User: Which surface of the target does this nanobody cover? The target is a coiled coil domain-containing protein from Rhodobacterales, possibly just one domain of it.

Target sequence: MDRKDAFQEKMQAQLDEWTAEIAKLRAQAEQAQADAKLKYLEEIDTLREHQLKAELKLKEIQDAQGEAWKDMKSGAEAAWDNMNDAMKTAWKRFS

Starting nanobody: QVQLQESGGGLVQAGGSLRLSCAASAAISSFNSVGWYRQAPGKERAAAAAASGSTYSTAADSVKGRFTISRDNAKNTVYLQMNSLKPEDTAVYYCAAGRGYLTQVDYWGQGTQVTVSS

Backbone model:
Amino acid sequence: MDRKDAFQEKMQAQLDEWTAEIAKLRAQAEQAQADAKLKYLEEIDTLREHQLKAELKLKEIQDAQGEAWKDMKSGAEAAWDNMNDAMKTAWKRFS
Amino acid sequence: QVQLQESGGGLVQAGGSLRLSCAASAAISSFNSVGWYRQAPGKERAAAAAASGSTYSTAADSVKGRFTISRDNAKNTVYLQMNSLKPEDTAVYYCAAGRGYLTQVDYWGQGTQVTVSS
């Protein structure tokens, strides 16, 4: 049986990793030529929207009492997968 | 040290609209995340809507499409626009803010009661 604190710790670490990756992409966007900068900022907006959805799902798990968090895992994992897919797309487009 | 004060709660008929305001005693531009939480009678406090930065927002599935969070950094105020209200939306609504992720709330408001009559 997975422990709630271990699940939260793993997801928190992933949030930190995405934050660092977004910071790298934002630095690249600030150095881009005007015609490319808009595209890069749109990609960063997409990433932040996905990350915020993942944060919300993790907050719901954090606030759940008892075993209720287990019913929320699949929704959180879906938000996790969506963010990872968005991150992969962003890196391809910043290339 | 930062105080959040909600206003705009009250009694409203089902199908109606209400806008909540949350005034901050310090610059909300220093916060990475802001949110509105609600606690219905007999239930846990749960997130209703959240925003990060000036442009990114989301809402819980139960209120998606009906509730919209926004913030005005110049006025140090966070808003929750609530449309198509249902009796199930009856709750005390709390404003929250933090410098980190939504999981890291630094400051809570005192709460404002919203009651939706059928």
């Amino acid at each position: 049986m997975d422990r709630k604190d271990a699940f939260q710790e793993k997801m928190q670490a992933q949030l930190d990793e995405w934050t660092a990756e977004i910071a790298k992409l934002r630095a690249q966007a600030e150095q881009a030529q005007a015609d490319a900068k808009l595209k890069y900022l749109e990609e960063i907006d997409t990433l932040r929207e996905h990350q915020l959805k993942a944060e919300l799902k993790l907050k719901e798990i954090q606030d759940a009492q008892g075993e209720a968090w287990k019913d929320m895992k699949s929704g959180a994992e879906a938000a996790w997968d969506n963010m990872n897919d968005a991150m992969k797309t962003a890196w391809k487009r910043f290339s | 040290q930062v105080q959040l004060q909600e206003s705009g709660g009250g009694l409203v008929q089902a199908g109606g609209s209400l806008r909540l305001s949350c005034a901050a005693s310090a610059a909300i531009s220093s916060f990475n995340s802001v949110g509105w939480y609600r606690q219905a009678p007999g239930k846990e406090r749960a997130a209703a809507a959240a925003a990060s930065g000036s442009t990114y927002s989301t809402a819980a599935d139960s209120v998606k499409g009906r509730f919209t969070i926004s913030r005005d950094n110049a006025k140090n105020t966070v808003y929750l626009q609530m449309n198509s209200l249902k009796p199930e939306d009856t709750a005390v609504y709390y404003c929250a803010a933090g410098r980190g992720y939504l999981t890291q709330v630094d400051y809570w408001g005192q709460g404002t009661q919203v009651t939706v009559s059928s």

Expert: It covers a mostly helical surface running from target D45 to Q65, plus a patch from Q12 to T19. Leucines lie there among charged and polar residues. Numbering is sequential along each chain. All structures and outcomes here come from a structural model: they are plausible predictions, unverified by experiment.

User: What does S to T at binder position 52 do?

Expert: The mutant is far less likely to bind, by the model. In CDR2, S52 hydrogen-bonds to target R48 and rests against target L52. Threonine adds only a methyl group, yet no reliable pose emerges, so the cause is unclear.

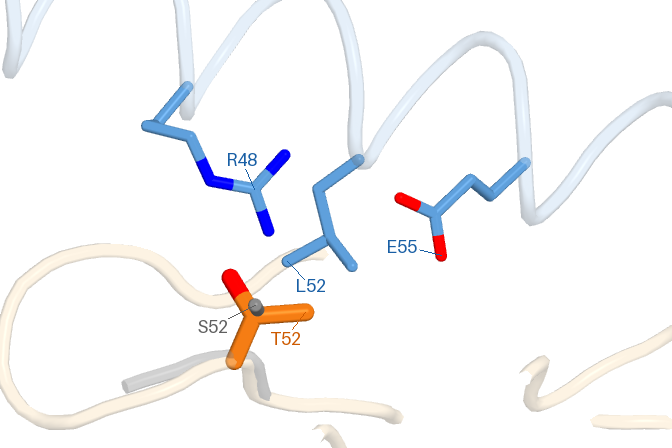
S to T at position 52, overlaid on the earlier pose near target R48, L52 and E55, with the old side chain gray, the new orange and target residues blue. Throughout, dashed lines are the polar contacts of just the one model drawn; the text goes by what most predictions agree on, which may be fewer bonds.

User: And T to N at position 58?

Expert: Predicted binding becomes much less likely. T58, in CDR2, lies against target L52 and L56, while the mutant has no dependable placement. Asparagine's polar amide probably suits those leucines less than threonine's methyl does.

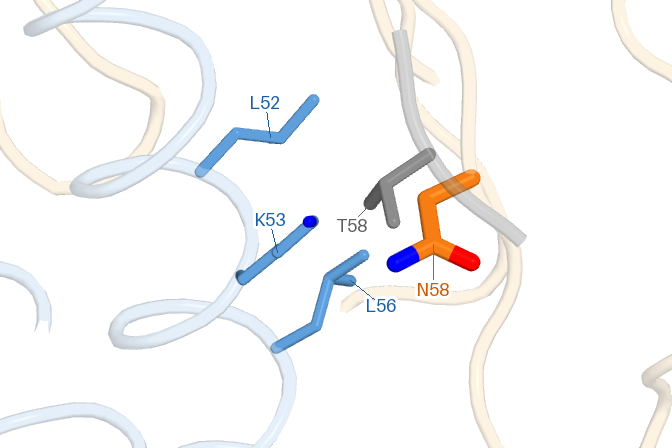
T to N at position 58, with target L52, K53 and L56.

User: What about T to V at position 55?

Expert: The model finds binding about as likely as before. Neither side chain makes lasting contact with the target from this CDR2 position. The starting design remains the incumbent, the best so far.

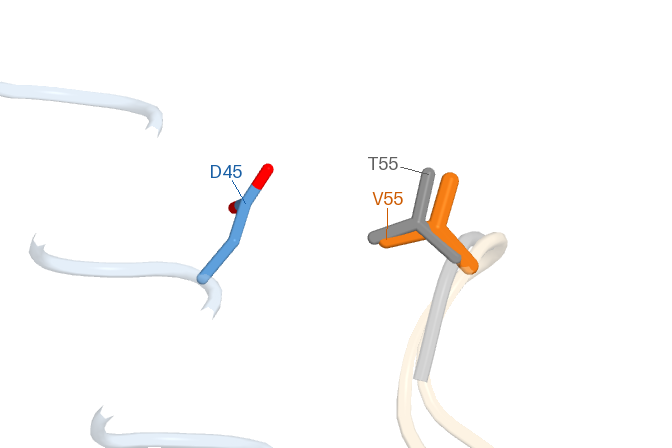
T to V at position 55, with target D45.

User: How does A to F at position 50 fare?

Expert: It is much less likely to bind, by the model. A50, in CDR2, only grazes target L52, and with phenylalanine the complex cannot be placed with confidence. There may be too little room for a ring.

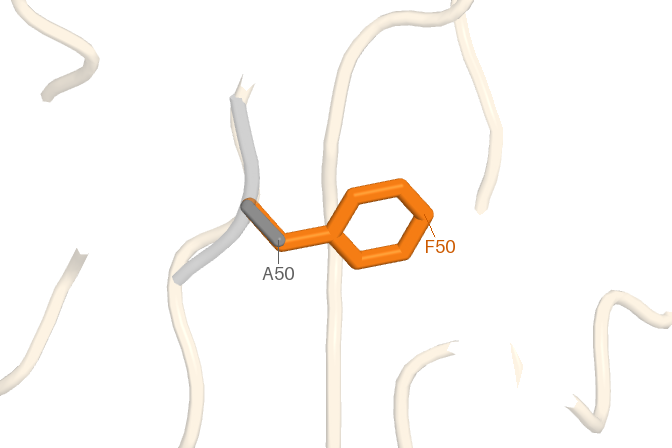
A to F at position 50, overlaid on the earlier pose, with no target residue near enough to draw.

User: What happens with Y to F at position 101?

Expert: The predicted chance of binding falls sharply. Y101, in CDR3, nestles against target Q12, L15, D16 and E55, hydrogen-bonding to D16, T19 and the backbone of L15 and D16. The mutant lacks a trustworthy pose, suggesting that this design depends on the tyrosine hydroxyl.

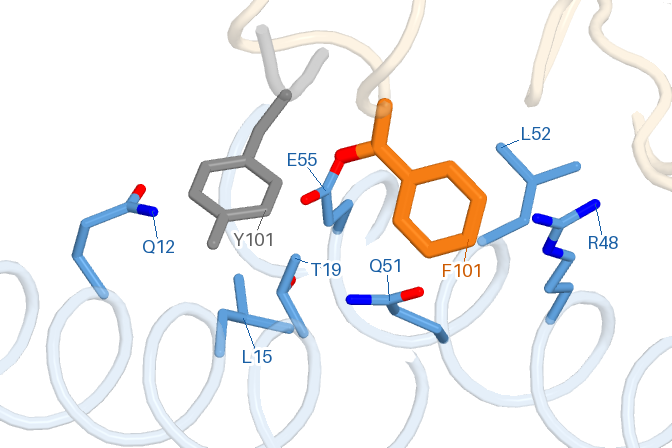
Y to F at position 101, with target residues including Q12, L15, T19 and E55.

User: And N to R at position 32?

Expert: This mutant is more likely to bind, by the model, and becomes the incumbent. In CDR1, N32 merely brushes target R48. The longer, positive arginine forms a salt bridge with target E55, which apparently outweighs having the like charge of R48 nearby.

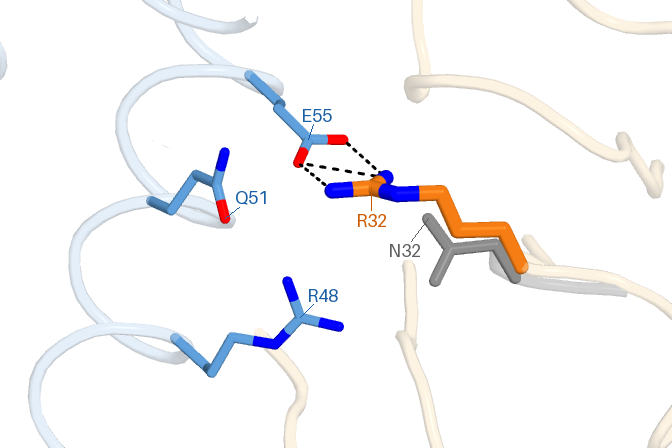
N to R at position 32, with target R48, Q51 and E55.

User: What about L to F at position 102?

Expert: The model makes binding far less likely. L102, in CDR3, fits against target L52, E55 and L56, and its backbone hydrogen-bonds to E55. Phenylalanine keeps that bond but packs only against L56. A flat ring seems a poor match for this spot.

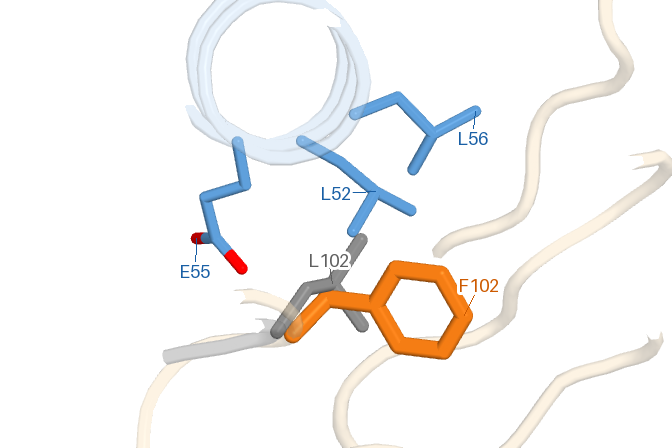
L to F at position 102, with target L52, E55 and L56.

User: And T to D at position 103?

Expert: Binding is predicted to be much less likely. T103, in CDR3, leans on target L58 and K59, with a backbone hydrogen bond to Q62. Aspartate yields no credible pose. Despite the nearby lysine, a charge may be costly beside L58.

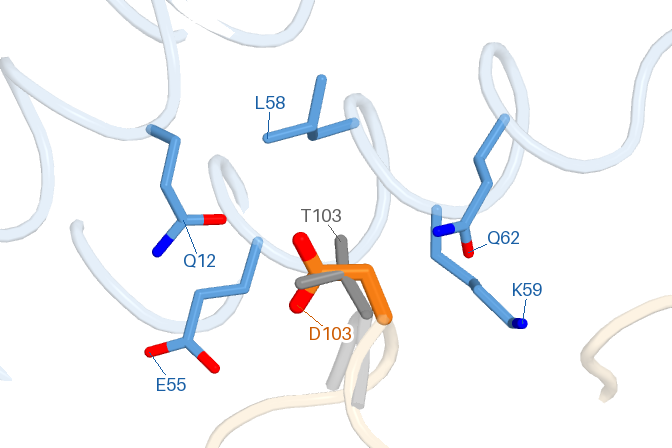
T to D at position 103, overlaid on the earlier pose near target L58, K59 and Q62.

User: What does S to L at position 52 do?

Expert: It leaves the nanobody far less likely to bind, by the model. Both side chains touch target L52, but the mutant brings binder K64 near target K53, positive against positive. The bulkier leucine may shift how the nanobody sits.

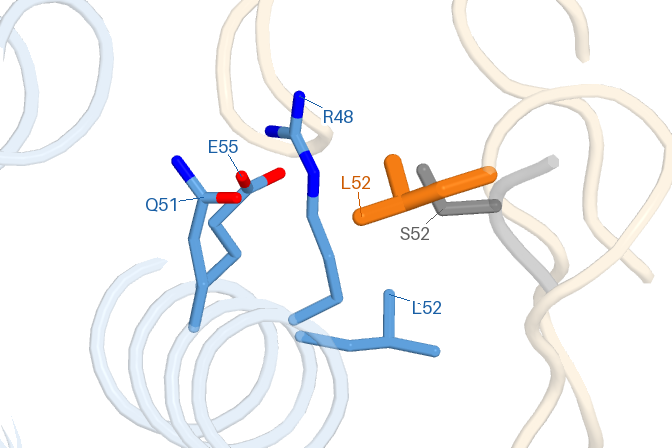
S to L at position 52, with target R48, Q51, L52 and E55.

User: What about S to T at position 52, now with R32 present?

Expert: Here the model finds binding more likely, and the mutant becomes the incumbent. Threonine keeps the contact with target L52, while binder Y101 loses its hydrogen bond to the target D16 backbone, so the contacts don't explain the gain. The same replacement fares far worse without R32; perhaps the salt bridge steadies the pose enough for the methyl to help.

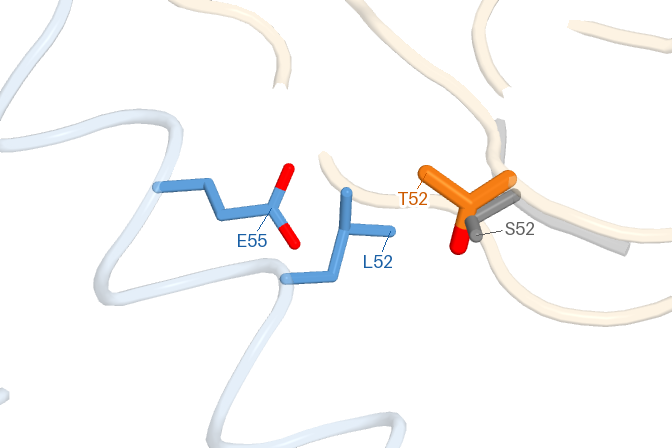
S to T at position 52, with target L52 and E55.

User: And Y to Q at position 56?

Expert: The predicted likelihood of binding rises, making this the incumbent. In CDR2, both side chains hydrogen-bond to target D45 and lie against D45, R48 and E49. Glutamine also bonds to the D45 backbone, and binder Y101 regains its bond to the target D16 backbone. A flexible amide plausibly suits this charged patch better than a ring.

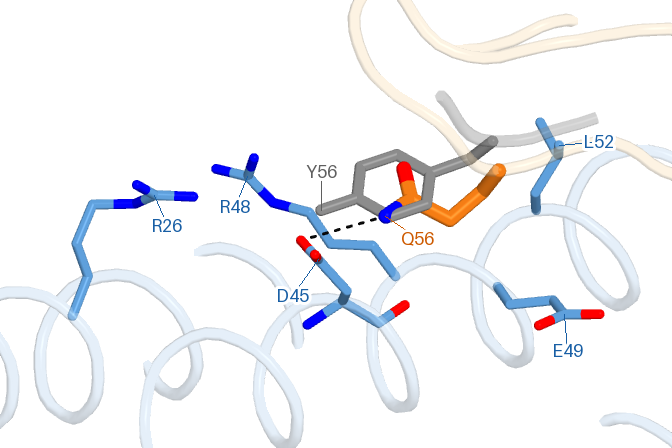
Y to Q at position 56, with target residues including D45, R48 and E49.

User: How does L to M at position 102 fare?

Expert: It is less likely to bind, by the model. Methionine keeps the backbone bond to target E55 and the contact with L56, but no longer packs against L52 or E55. Binder A50 now meets target L52 and L56, and binder T58 trades L56 for K53. In the framework, Y37 leaves target K59 and D61 loses its salt bridge to target K57. Leucine's branched shape may hold these contacts in register.

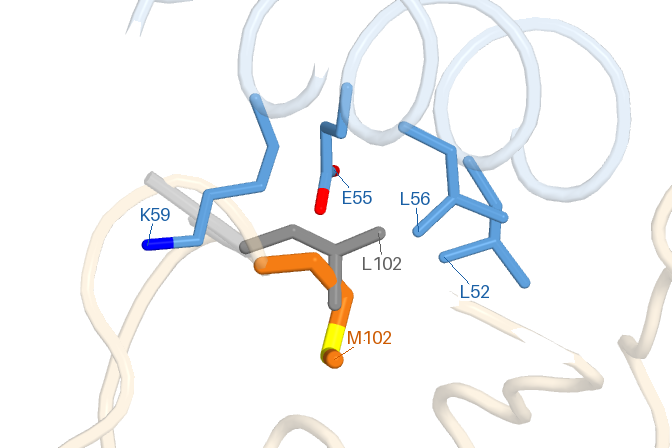
L to M at position 102, with target L52, E55, L56 and K59.

User: What about Y to F at position 101 in this incumbent?

Expert: Binding is about equally likely, by the model, and Y101 stays. Phenylalanine gives up the hydrogen bonds but still sits against target Q12, L15, D16 and E55. With R32, T52 and Q56 present, the ring appears sufficient, though this comparison cannot say which replacement creates that tolerance.

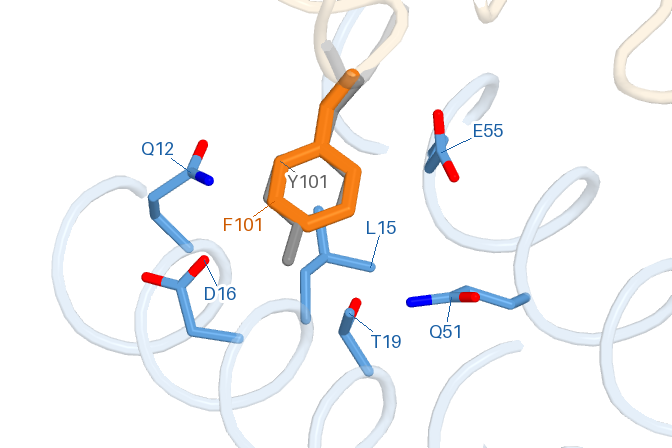
Y to F at position 101, with target residues including Q12, L15, D16 and T19.

User: And R to Y at position 32?

Expert: The modelled chance of binding drops steeply. The salt bridge to target E55 gives way to a hydrogen bond, suggesting that reaching the glutamate is not enough and the positive charge matters.

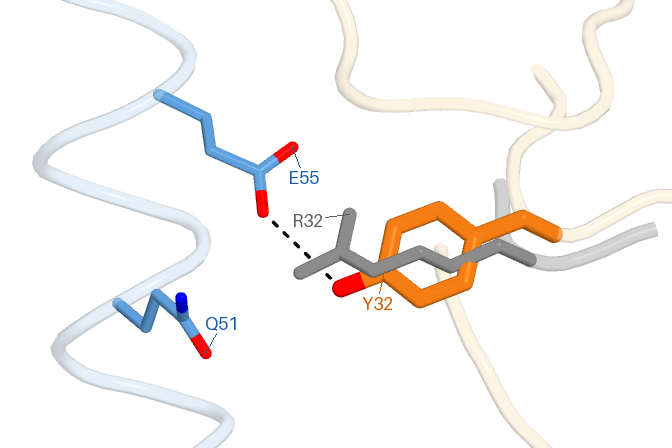
R to Y at position 32, with target Q51 and E55.

User: What does Y to K at position 101 do?

Expert: This mutant is much less likely to bind, by the model. Lysine forms a salt bridge with target D16 and touches Q12, but loses the other tyrosine contacts. Binder L102 loses its contact with target L52 and its backbone bond to E55, binder R32 nears the like-charged target R48, and binder T58 meets target K53. A charge pair apparently cannot replace the ring's broad packing.

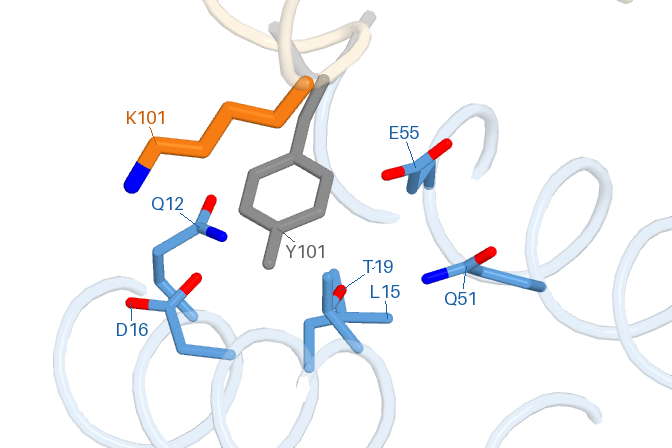
Y to K at position 101, with target residues including Q12, L15, D16 and E55.

User: And Q to N at position 56?

Expert: The predicted likelihood hardly changes, and Q56 stays. The shorter amide still bonds to target D45 and its backbone, but packs only against R48. Binder T52 loses contact with target L52, and binder Y101 loses its packing and backbone bond with target D16. The preserved D45 bonds may be what counts most.

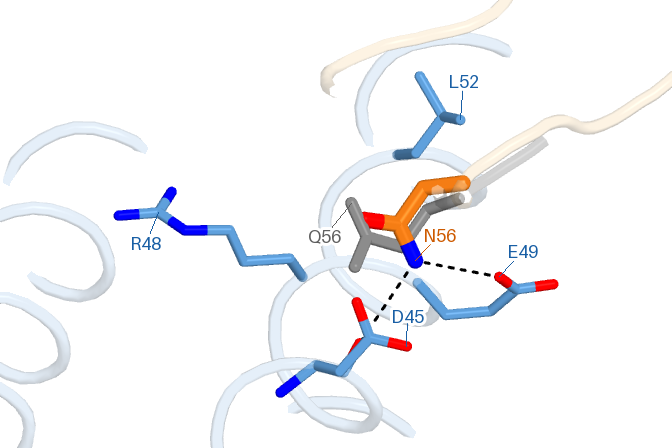
Q to N at position 56, with target D45, R48, E49 and L52.

User: What about T to W at position 103?

Expert: By the model, binding is far less likely. Threonine's contacts with target L58, K59 and Q62 give way to an uncertain pose. Tryptophan is probably too large here.

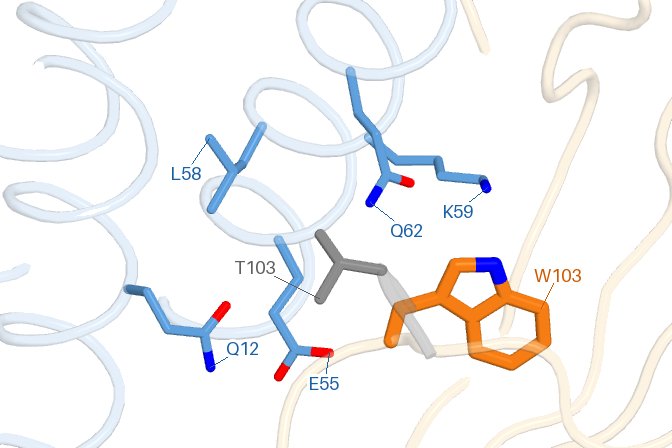
T to W at position 103, overlaid on the earlier pose near target L58, K59 and Q62.

User: Which design comes out best, and what does this target want?

Expert: The best carries N to R at position 32, S to T at position 52 and Y to Q at position 56. It has a confidently predicted interface and is far more likely to bind than the start, by the model.

Final nanobody: QVQLQESGGGLVQAGGSLRLSCAASAAISSFRSVGWYRQAPGKERAAAAAATGSTQSTAADSVKGRFTISRDNAKNTVYLQMNSLKPEDTAVYYCAAGRGYLTQVDYWGQGTQVTVSS

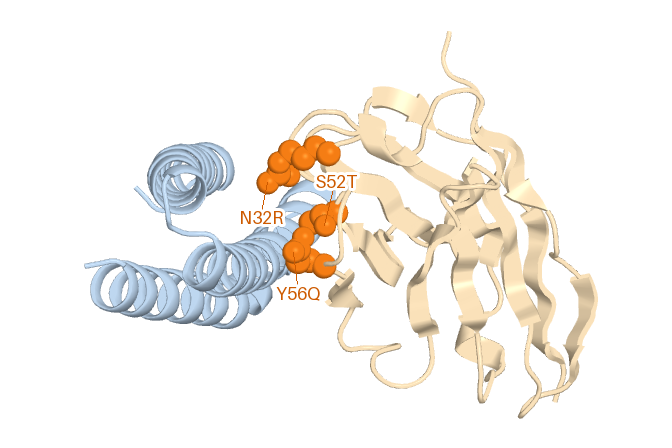
The whole final complex, with the target pale blue, the binder pale orange and side chains differing from the start as orange spheres.

The predictions favor a positive side chain at binder position 32, pairing with target E55, and an amide at 56, bonding to target D45. At 101 they favor an aromatic ring across target Q12, L15 and D16, with tyrosine the safer choice across backgrounds.

Around the target's leucines, they favor L102, T58, T103 and a small A50 on the binder, with T52 once R32 is present. Framework Y37, E44 and D61 also touch the target, but their importance is untested.

They disfavor extra bulk at 50, 52 and 103, aspartate at 103, asparagine at 58, tyrosine at 32, lysine at 101, and phenylalanine or methionine at 102.